Antibody design against a heavy-metal-associated domain from Chitinophagaceae

The surface the binder covered on this Chitinophagaceae heavy-metal-associated domain-containing protein consisted of two helices and their neighbouring glycine-containing loops.

Target sequence: MKQYTFIINGMGGDHCVNVIKTILSKQQGVTIHEVEQGKATISIDESLNSNENVIAAIEKMGYKVVR

Starting antibody Fv: VH: QVQLPESGPRLVKPSETLSLTCSVSGEVSISDIAGWTWIRQHPGKGLEWIGNINRSGTTYYSPSLKTRLTISIDTSKNQFYLRLNSATAADTAVYYCARGPLDFGPEDPKYFGMAVWGQGTTVTVSS VL: DIVMTQSPLSLPVTPGEPASISCRSSQSYDDPNEIIYLDWYLQKPGQSPQLLIYLLSFRDSGVPDRFSGSGSGTYFTLKISRVEAEDVGVYYCMQGLDRIITFGQGTKVEIK

Predicted complex (target, then binder):
Amino acid sequence: MKQYTFIINGMGGDHCVNVIKTILSKQQGVTIHEVEQGKATISIDESLNSNENVIAAIEKMGYKVVR
Amino acid sequence: QVQLPESGPRLVKPSETLSLTCSVSGEVSISDIAGWTWIRQHPGKGLEWIGNINRSGTTYYSPSLKTRLTISIDTSKNQFYLRLNSATAADTAVYYCARGPLDFGPEDPKYFGMAVWGQGTTVTVSS
Amino acid sequence: DIVMTQSPLSLPVTPGEPASISCRSSQSYDDPNEIIYLDWYLQKPGQSPQLLIYLLSFRDSGVPDRFSGSGSGTYFTLKISRVEAEDVGVYYCMQGLDRIITFGQGTKVEIK
């Protein structure tokens, strides 16, 4: 498991926090530690998923992950 | 607190245009990341979605109303509008405006749920 | 177009007891990676509708935890674990797939 903190643009409040949680909960091998406005902290089992794949899922819903 | 009062003529003659205004007030701007939505409720019936608009003027309309329907927005006045042409008695309803949802394009974050509604205004289409 | 069918259409309840309302869609939400855009609204007598649940299972701010939403495929449920007198009104499910919004026909909840 490797931990990542994503800075996420486009999150407008508590509603967007719940959208991000939903996206992340559907990702195999992802453990959610914290999601708040503008930021998500997760762990990824890199045998099951990748940070690039998780970022793509977030950006598909109109948010932008800062690199 | 956000408020969404609906306003406009309460009596409309058949074949004329039904026109309503939703005024957005409180701590938010109509330019915020949200959709702006019209819903109606016929007497004794359930809710029917009419359409919505984003801050850029992009719209989605109910297929059943699309040919008669125009939704527009004026960000400088914090208002959005409903025009329904060729009104008939079947358009008699309570009309609500609401904040949300937003799913208009790849550059806009998707927004779900309609947490803020206007109080509703009754429009009667009658001779 | 997607049709949302609610059951029951009328639901008499006793305060303190559980209640359940179902909503069935004419199209399936069977992709486990797709977000299910399904909401529940309550319209209390003489009031505008209010949001209870969005995105299948999230309570809106201020909504009591006795309300919960769940479901998959074509079948979705709103549950009230212990009905209160203030819970009377008409409940609507709503879906937003493909930028088209459709409401169920409503379930009227009344105290016996």

Every structure and binding verdict here came from computation rather than experiment. Binder residues carry H: (heavy) or L: (light), target residues have no prefix, and numbering is sequential along each chain. Each candidate was made from the best design so far and compared with it. The starting design had no reliably modelled position on the target.

1. The swap L:L55Y replaced a CDR-L2 leucine whose contacts were unknown. Predicted affinity fell, and the swap was dropped. The binder still lacked a dependable pose, so no contact could explain the loss.

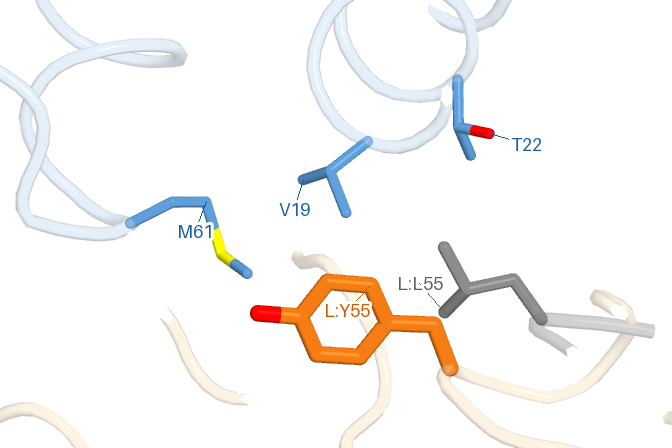
L:L55Y is shown with target Val19, Thr22 and Met61, with the old side chain gray, the new one orange and target residues blue. Each close-up shows one of several predicted models, with close polar atoms joined by dashes; the discussion ignores those that don't recur across predictions.

2. L:F58T removed a CDR-L2 aromatic ring, also without assignable contacts. Modelled binding moved downward. The placement remained uncertain, leaving the cause open, and the starting design stayed.

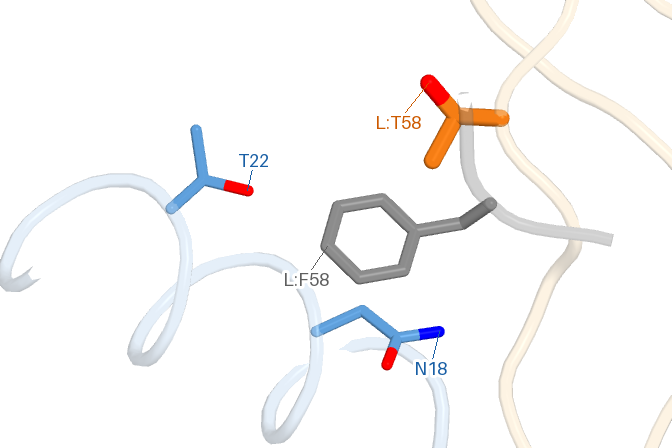
L:F58T is shown with target Asn18 and Thr22.

3. H:F104S exchanged a bulky CDR-H3 residue, its partners unknown, for a small polar one. This appeared to boost predicted binding greatly and was carried forward. A credible pose emerged, in which H:Ser104 only grazed Gly12. So faint a contact suggested that the benefit lay in removing a ring that had obstructed the loop's fit.

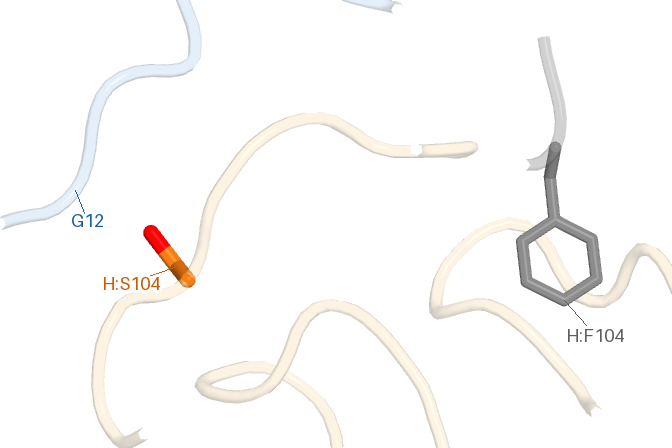
H:F104S is shown with target Gly12, the old binder laid onto the new pose.

4. H:G105D+L:Y37K put charges in place of a glycine that brushed Gly10, Gly12 and Cys16 and a tyrosine that rested on Met61. The variant was predicted to bind far worse and was discarded. No reliable pose survived. Either charge may have been costly to bury, but their effects could not be separated.

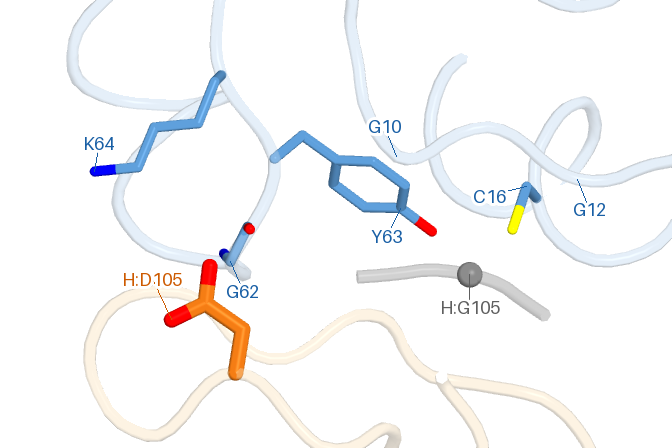
H:G105D is shown with target Gly10, Gly12, Cys16, Gly62, Tyr63 and Lys64, the variant laid onto the earlier pose.

5. H:P106Y+L:L55S changed a proline lying against Gly62 and Tyr63 and a leucine lying against Val19. Predicted affinity fell sharply, and neither swap was kept. The pose again became uncertain. Tyrosine may have crowded the proline's site, or serine may have left Val19 without a nonpolar partner.

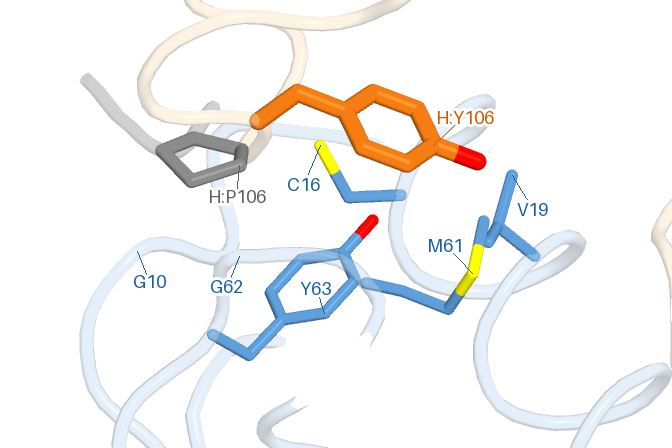
H:P106Y is shown with target Gly10, Cys16, Val19, Met61, Gly62 and Tyr63.

6. H:K110Y+L:F58Y replaced a lysine that touched Met61 near the like-charged Lys60, and a phenylalanine that leaned on Asn18. Modelled binding moved upward, and both swaps were kept. H:Tyr110 packed against Met61 and formed a backbone-to-backbone hydrogen bond with it, while L:Tyr58 retained Asn18. H:Tyr111 gained Val19, although L:Ile35 and L:Tyr37 lost packing. Relief of charge repulsion plausibly helped, but neither swap could be credited alone.

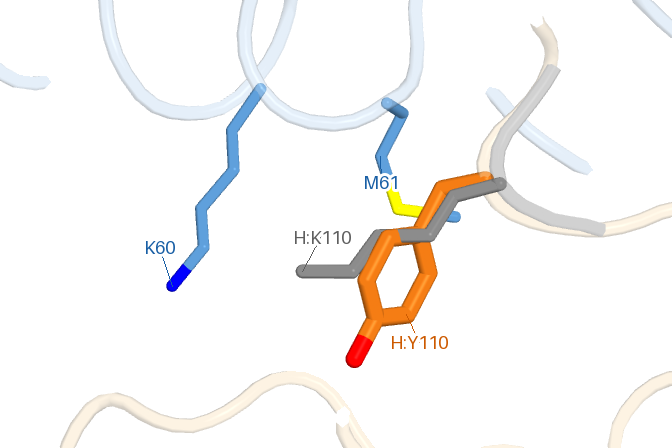
H:K110Y is shown with target Lys60 and Met61.

7. L:Y58V shortened the side chain covering Asn18. This appeared to compromise predicted binding, so the tyrosine stayed. Valine scarcely reached Asn18, and H:Tyr111 lost Val19, although CDR-L1 gained contacts with Thr22 and Gln27. Together with the earlier threonine, this suggested that a short, branched residue could not replace the ring.

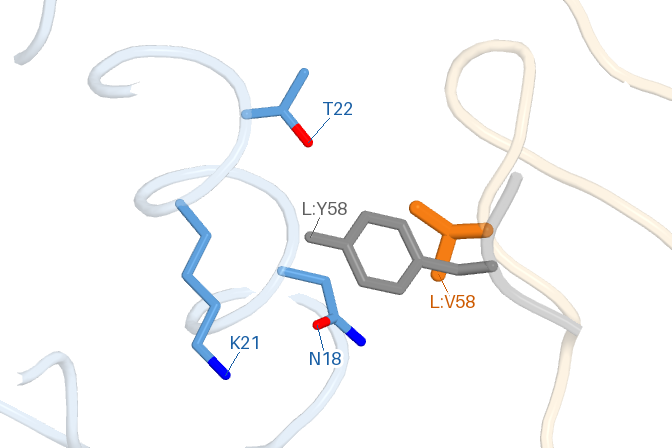
L:Y58V is shown with target Asn18, Lys21 and Thr22.

8. H:P106M+H:D108Q altered the proline on Gly62 and Tyr63 and an aspartate that skimmed Met61 and Gly62. The computed interface bound far worse, and the pair was dropped. Neither new residue held a contact, the binder shifted, and H:Pro101 and H:Asp103 lost His15 and Gly12, respectively. Without the proline's rigidity, the loop may have lost its shape.

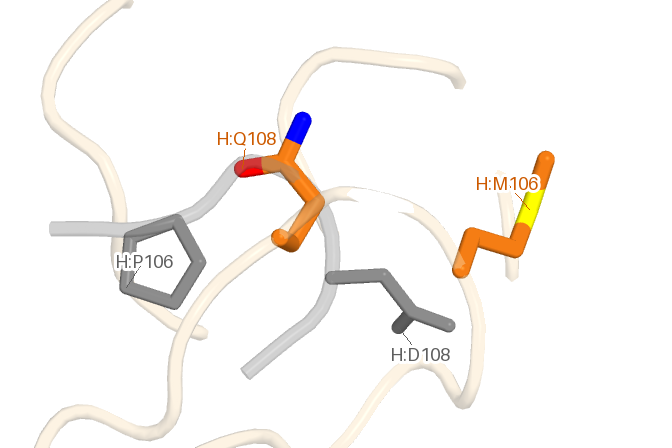
H:P106M+H:D108Q is shown with the old binder laid onto the new pose and no target residue close enough to draw.

9. H:G105L+H:P109R enlarged the glycine beside Gly10, Gly12 and Cys16 and a proline just touching Met61. Predicted affinity dropped steeply, and both swaps were rejected. In a shifted pose, leucine merely brushed Met61 and Tyr63, arginine found no steady partner, and H:Tyr110 lost its hydrogen bond. Glycine and proline may have mattered more for loop geometry than for contact.

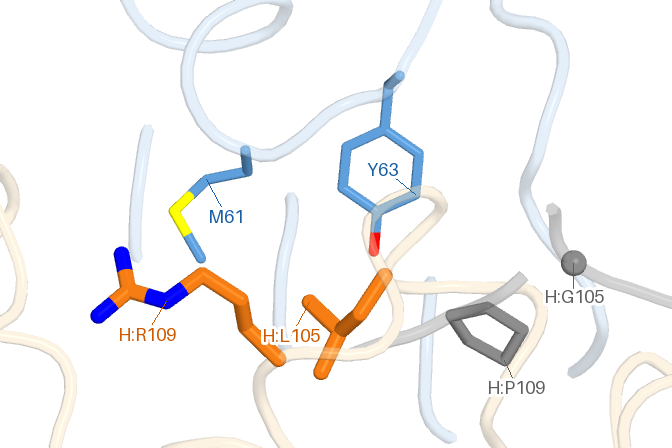
H:G105L+H:P109R is shown with target Met61 and Tyr63, the old binder laid onto the new pose.

10. H:P106A+H:Y110K trimmed the proline on Gly62 and Tyr63 and restored lysine where tyrosine had held Met61. Modelled binding moved far downward, so neither swap stayed. Alanine kept only Tyr63, lysine had no lasting contact, and the binder moved, breaking hydrogen bonds from H:Asp103. Reduced packing and renewed repulsion from Lys60 were both plausible causes.

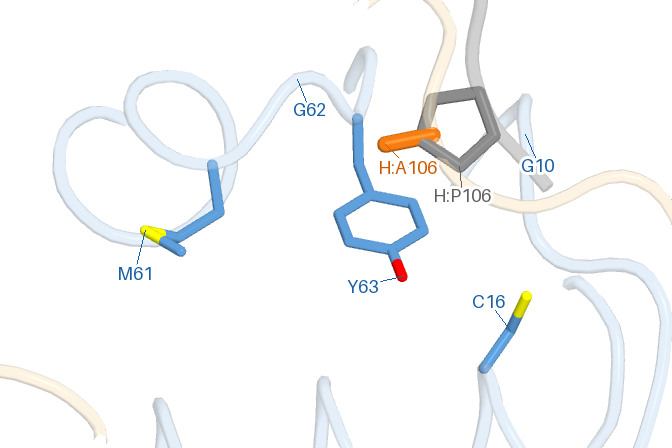
H:P106A is shown with target Gly10, Cys16, Met61, Gly62 and Tyr63.

11. H:D103S+L:I36S replaced an aspartate hydrogen-bonded to the backbone of Gly12, Gly13, His15 and Cys16, and an isoleucine whose backbone bonded to Lys26. The pair appeared to compromise predicted binding severely and was dropped. Both serines lost contact, and the pose shifted. A helix's first turn exposes backbone NH groups that suit a carboxylate, so the aspartate was a likely anchor, though it was never changed alone.

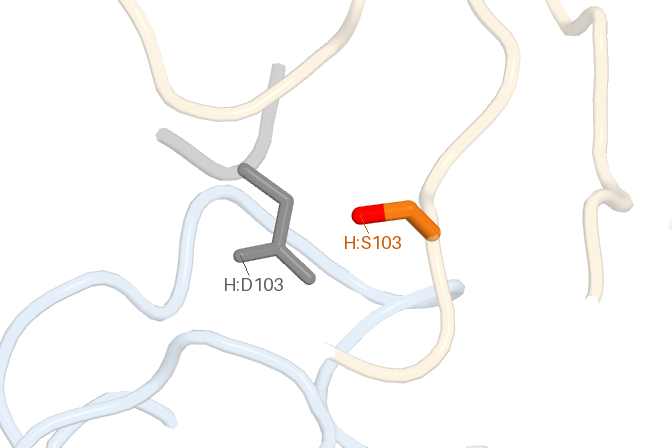
H:D103S+L:I36S is shown with the old binder laid onto the new pose and no target residue close enough to draw.

12. H:Y110H put a smaller, more polar ring in place of the tyrosine that packed and hydrogen-bonded with Met61. The variant was predicted to bind far worse, and tyrosine was retained. Histidine hardly touched Met61, the binder shifted, and H:Asp103 lost two hydrogen bonds. Histidine has the same backbone groups, so tyrosine's broader ring had probably held them in position.

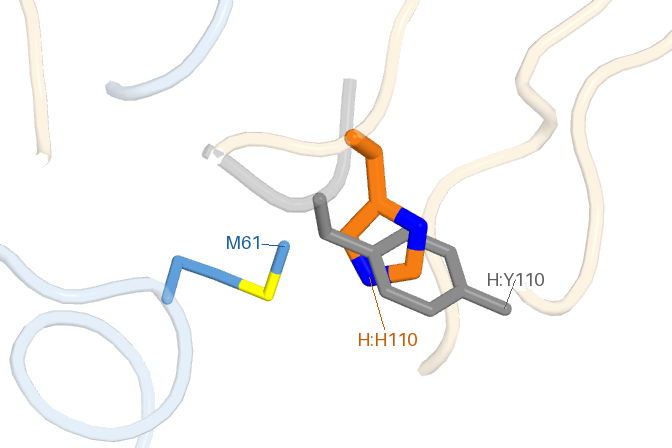
H:Y110H is shown with target Met61, the old binder laid onto the new pose.

13. L:Y37I changed a CDR-L1 tyrosine that by then had no steady contact. Predicted affinity rose, and the swap was carried forward. Isoleucine made no steady contact either, but L:Ile35 regained Thr22 and Ile23, and L:Asp31 formed a backbone hydrogen bond to Lys26, while L:Leu55 lost Asn18. The benefit seemed indirect, perhaps from letting the loop settle against the helix.

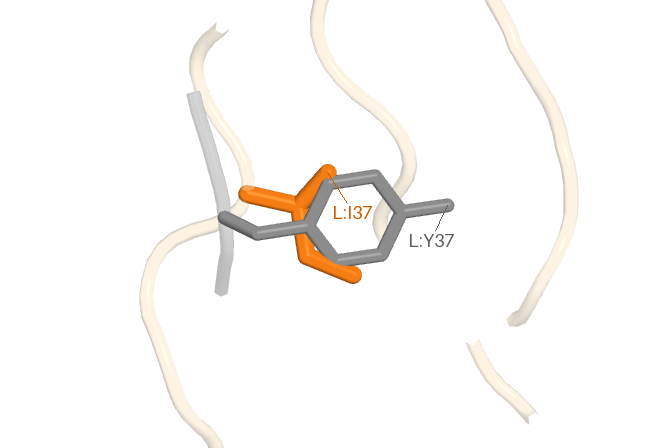
L:Y37I is shown with no target residue close enough to draw.

14. H:F112L replaced a phenylalanine that only skimmed His15. Modelled binding moved downward, and the swap was dropped. Leucine lightly touched His15, Cys16 and Val19, so the contacts did not explain the decline. The ring may have supported the loop from within.

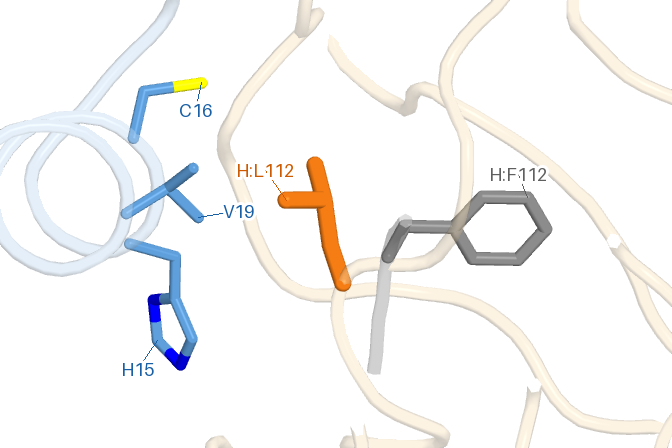
H:F112L is shown with target His15, Cys16 and Val19.

15. H:P101L+L:Y54N changed a proline resting on His15 and a framework tyrosine that packed on His15 and Asn18 and hydrogen-bonded to the latter. This appeared to weaken predicted binding greatly, and neither swap was kept. No dependable pose remained, possibly because two partners of His15 had been disturbed at once.

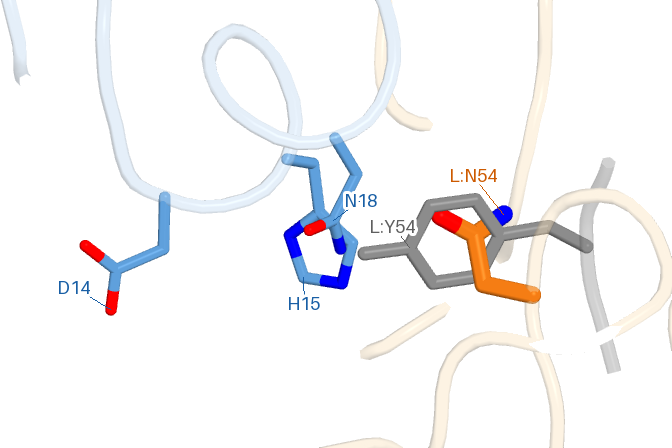
L:Y54N is shown with target Asp14, His15 and Asn18.

16. H:Y111D substituted a short acid for the ring spanning His15 and Val19. The computed interface bound far worse, so tyrosine stayed. Aspartate made no stable contact, and H:Asp103 lost its bonds to His15 and Cys16. A charged group probably suited Val19's nonpolar surface poorly.

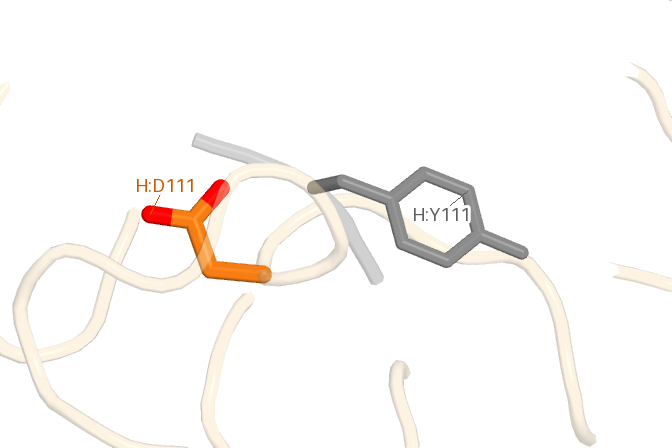
H:Y111D is shown with the old binder laid onto the new pose and no target residue close enough to draw.

17. L:Y54T changed only the framework tyrosine on His15 and Asn18. Predicted affinity fell sharply, and the swap was rejected. Threonine held no contact, and hydrogen bonds to Met61 and Lys26 were lost despite new packing elsewhere. Like asparagine before it, threonine probably lacked the reach and flat face this site required.

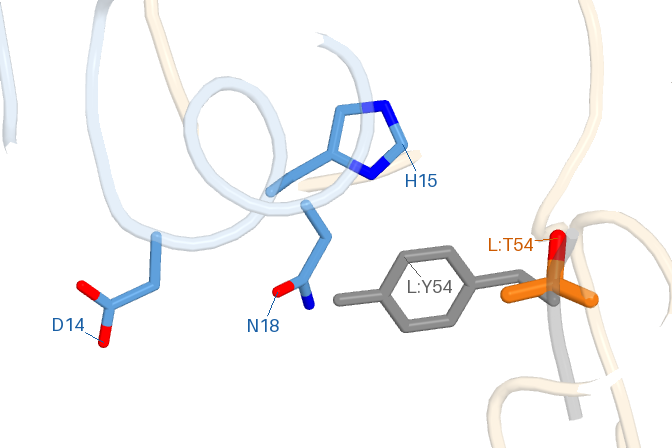
L:Y54T is shown with target Asp14, His15 and Asn18.

The best design overall was candidate 13, carrying H:F104S+H:K110Y+L:Y37I+L:F58Y. It had a confidently modelled interface and was predicted to bind far better than the start.

Final sequence: VH: QVQLPESGPRLVKPSETLSLTCSVSGEVSISDIAGWTWIRQHPGKGLEWIGNINRSGTTYYSPSLKTRLTISIDTSKNQFYLRLNSATAADTAVYYCARGPLDSGPEDPYYFGMAVWGQGTTVTVSS VL: DIVMTQSPLSLPVTPGEPASISCRSSQSYDDPNEIIILDWYLQKPGQSPQLLIYLLSYRDSGVPDRFSGSGSGTYFTLKISRVEAEDVGVYYCMQGLDRIITFGQGTKVEIK

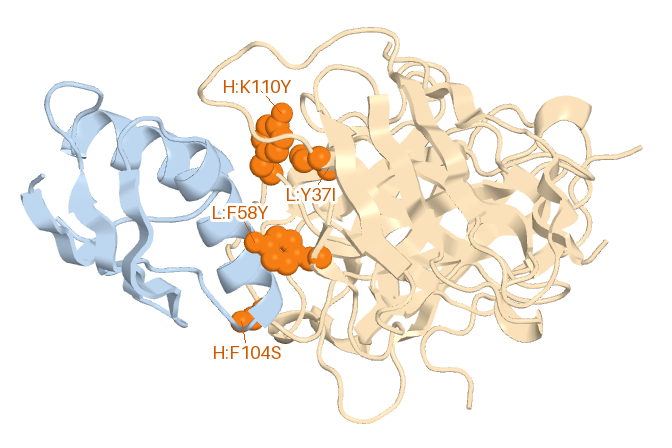
The final complex is shown with the target pale blue, the binder pale orange and side chains that differ from the start as orange spheres.

The predictions favored an aspartate at H:103, facing the backbone of Gly13, His15 and Cys16, and aromatic cover along the helices: H:Tyr111 on His15 and Val19, L:Tyr54 on His15 and Asn18, L:Tyr58 on Asn18, and H:Tyr110 on Met61. Nonpolar packing came from H:Pro101 on His15, H:Pro106 on Gly62 and Tyr63, L:Leu55 on Val19, and L:Ile35 on Thr22, Ile23 and Met61. Backbone hydrogen bonds from H:Gly113 to His15 and from L:Asp31 and L:Glu34 to Lys26, plus a salt bridge from L:Glu34 to Lys60, completed the modelled interface, though these residues were never varied.

Among residues with little direct contact, the models preferred serine at H:104, isoleucine at L:37 and phenylalanine at H:112. They argued against shrinking the interface tyrosines or placing a charge against Val19. With less certainty, because those swaps came in pairs, they also disfavored a positive charge beside Lys60 and replacing H:Gly105 or the CDR-H3 prolines.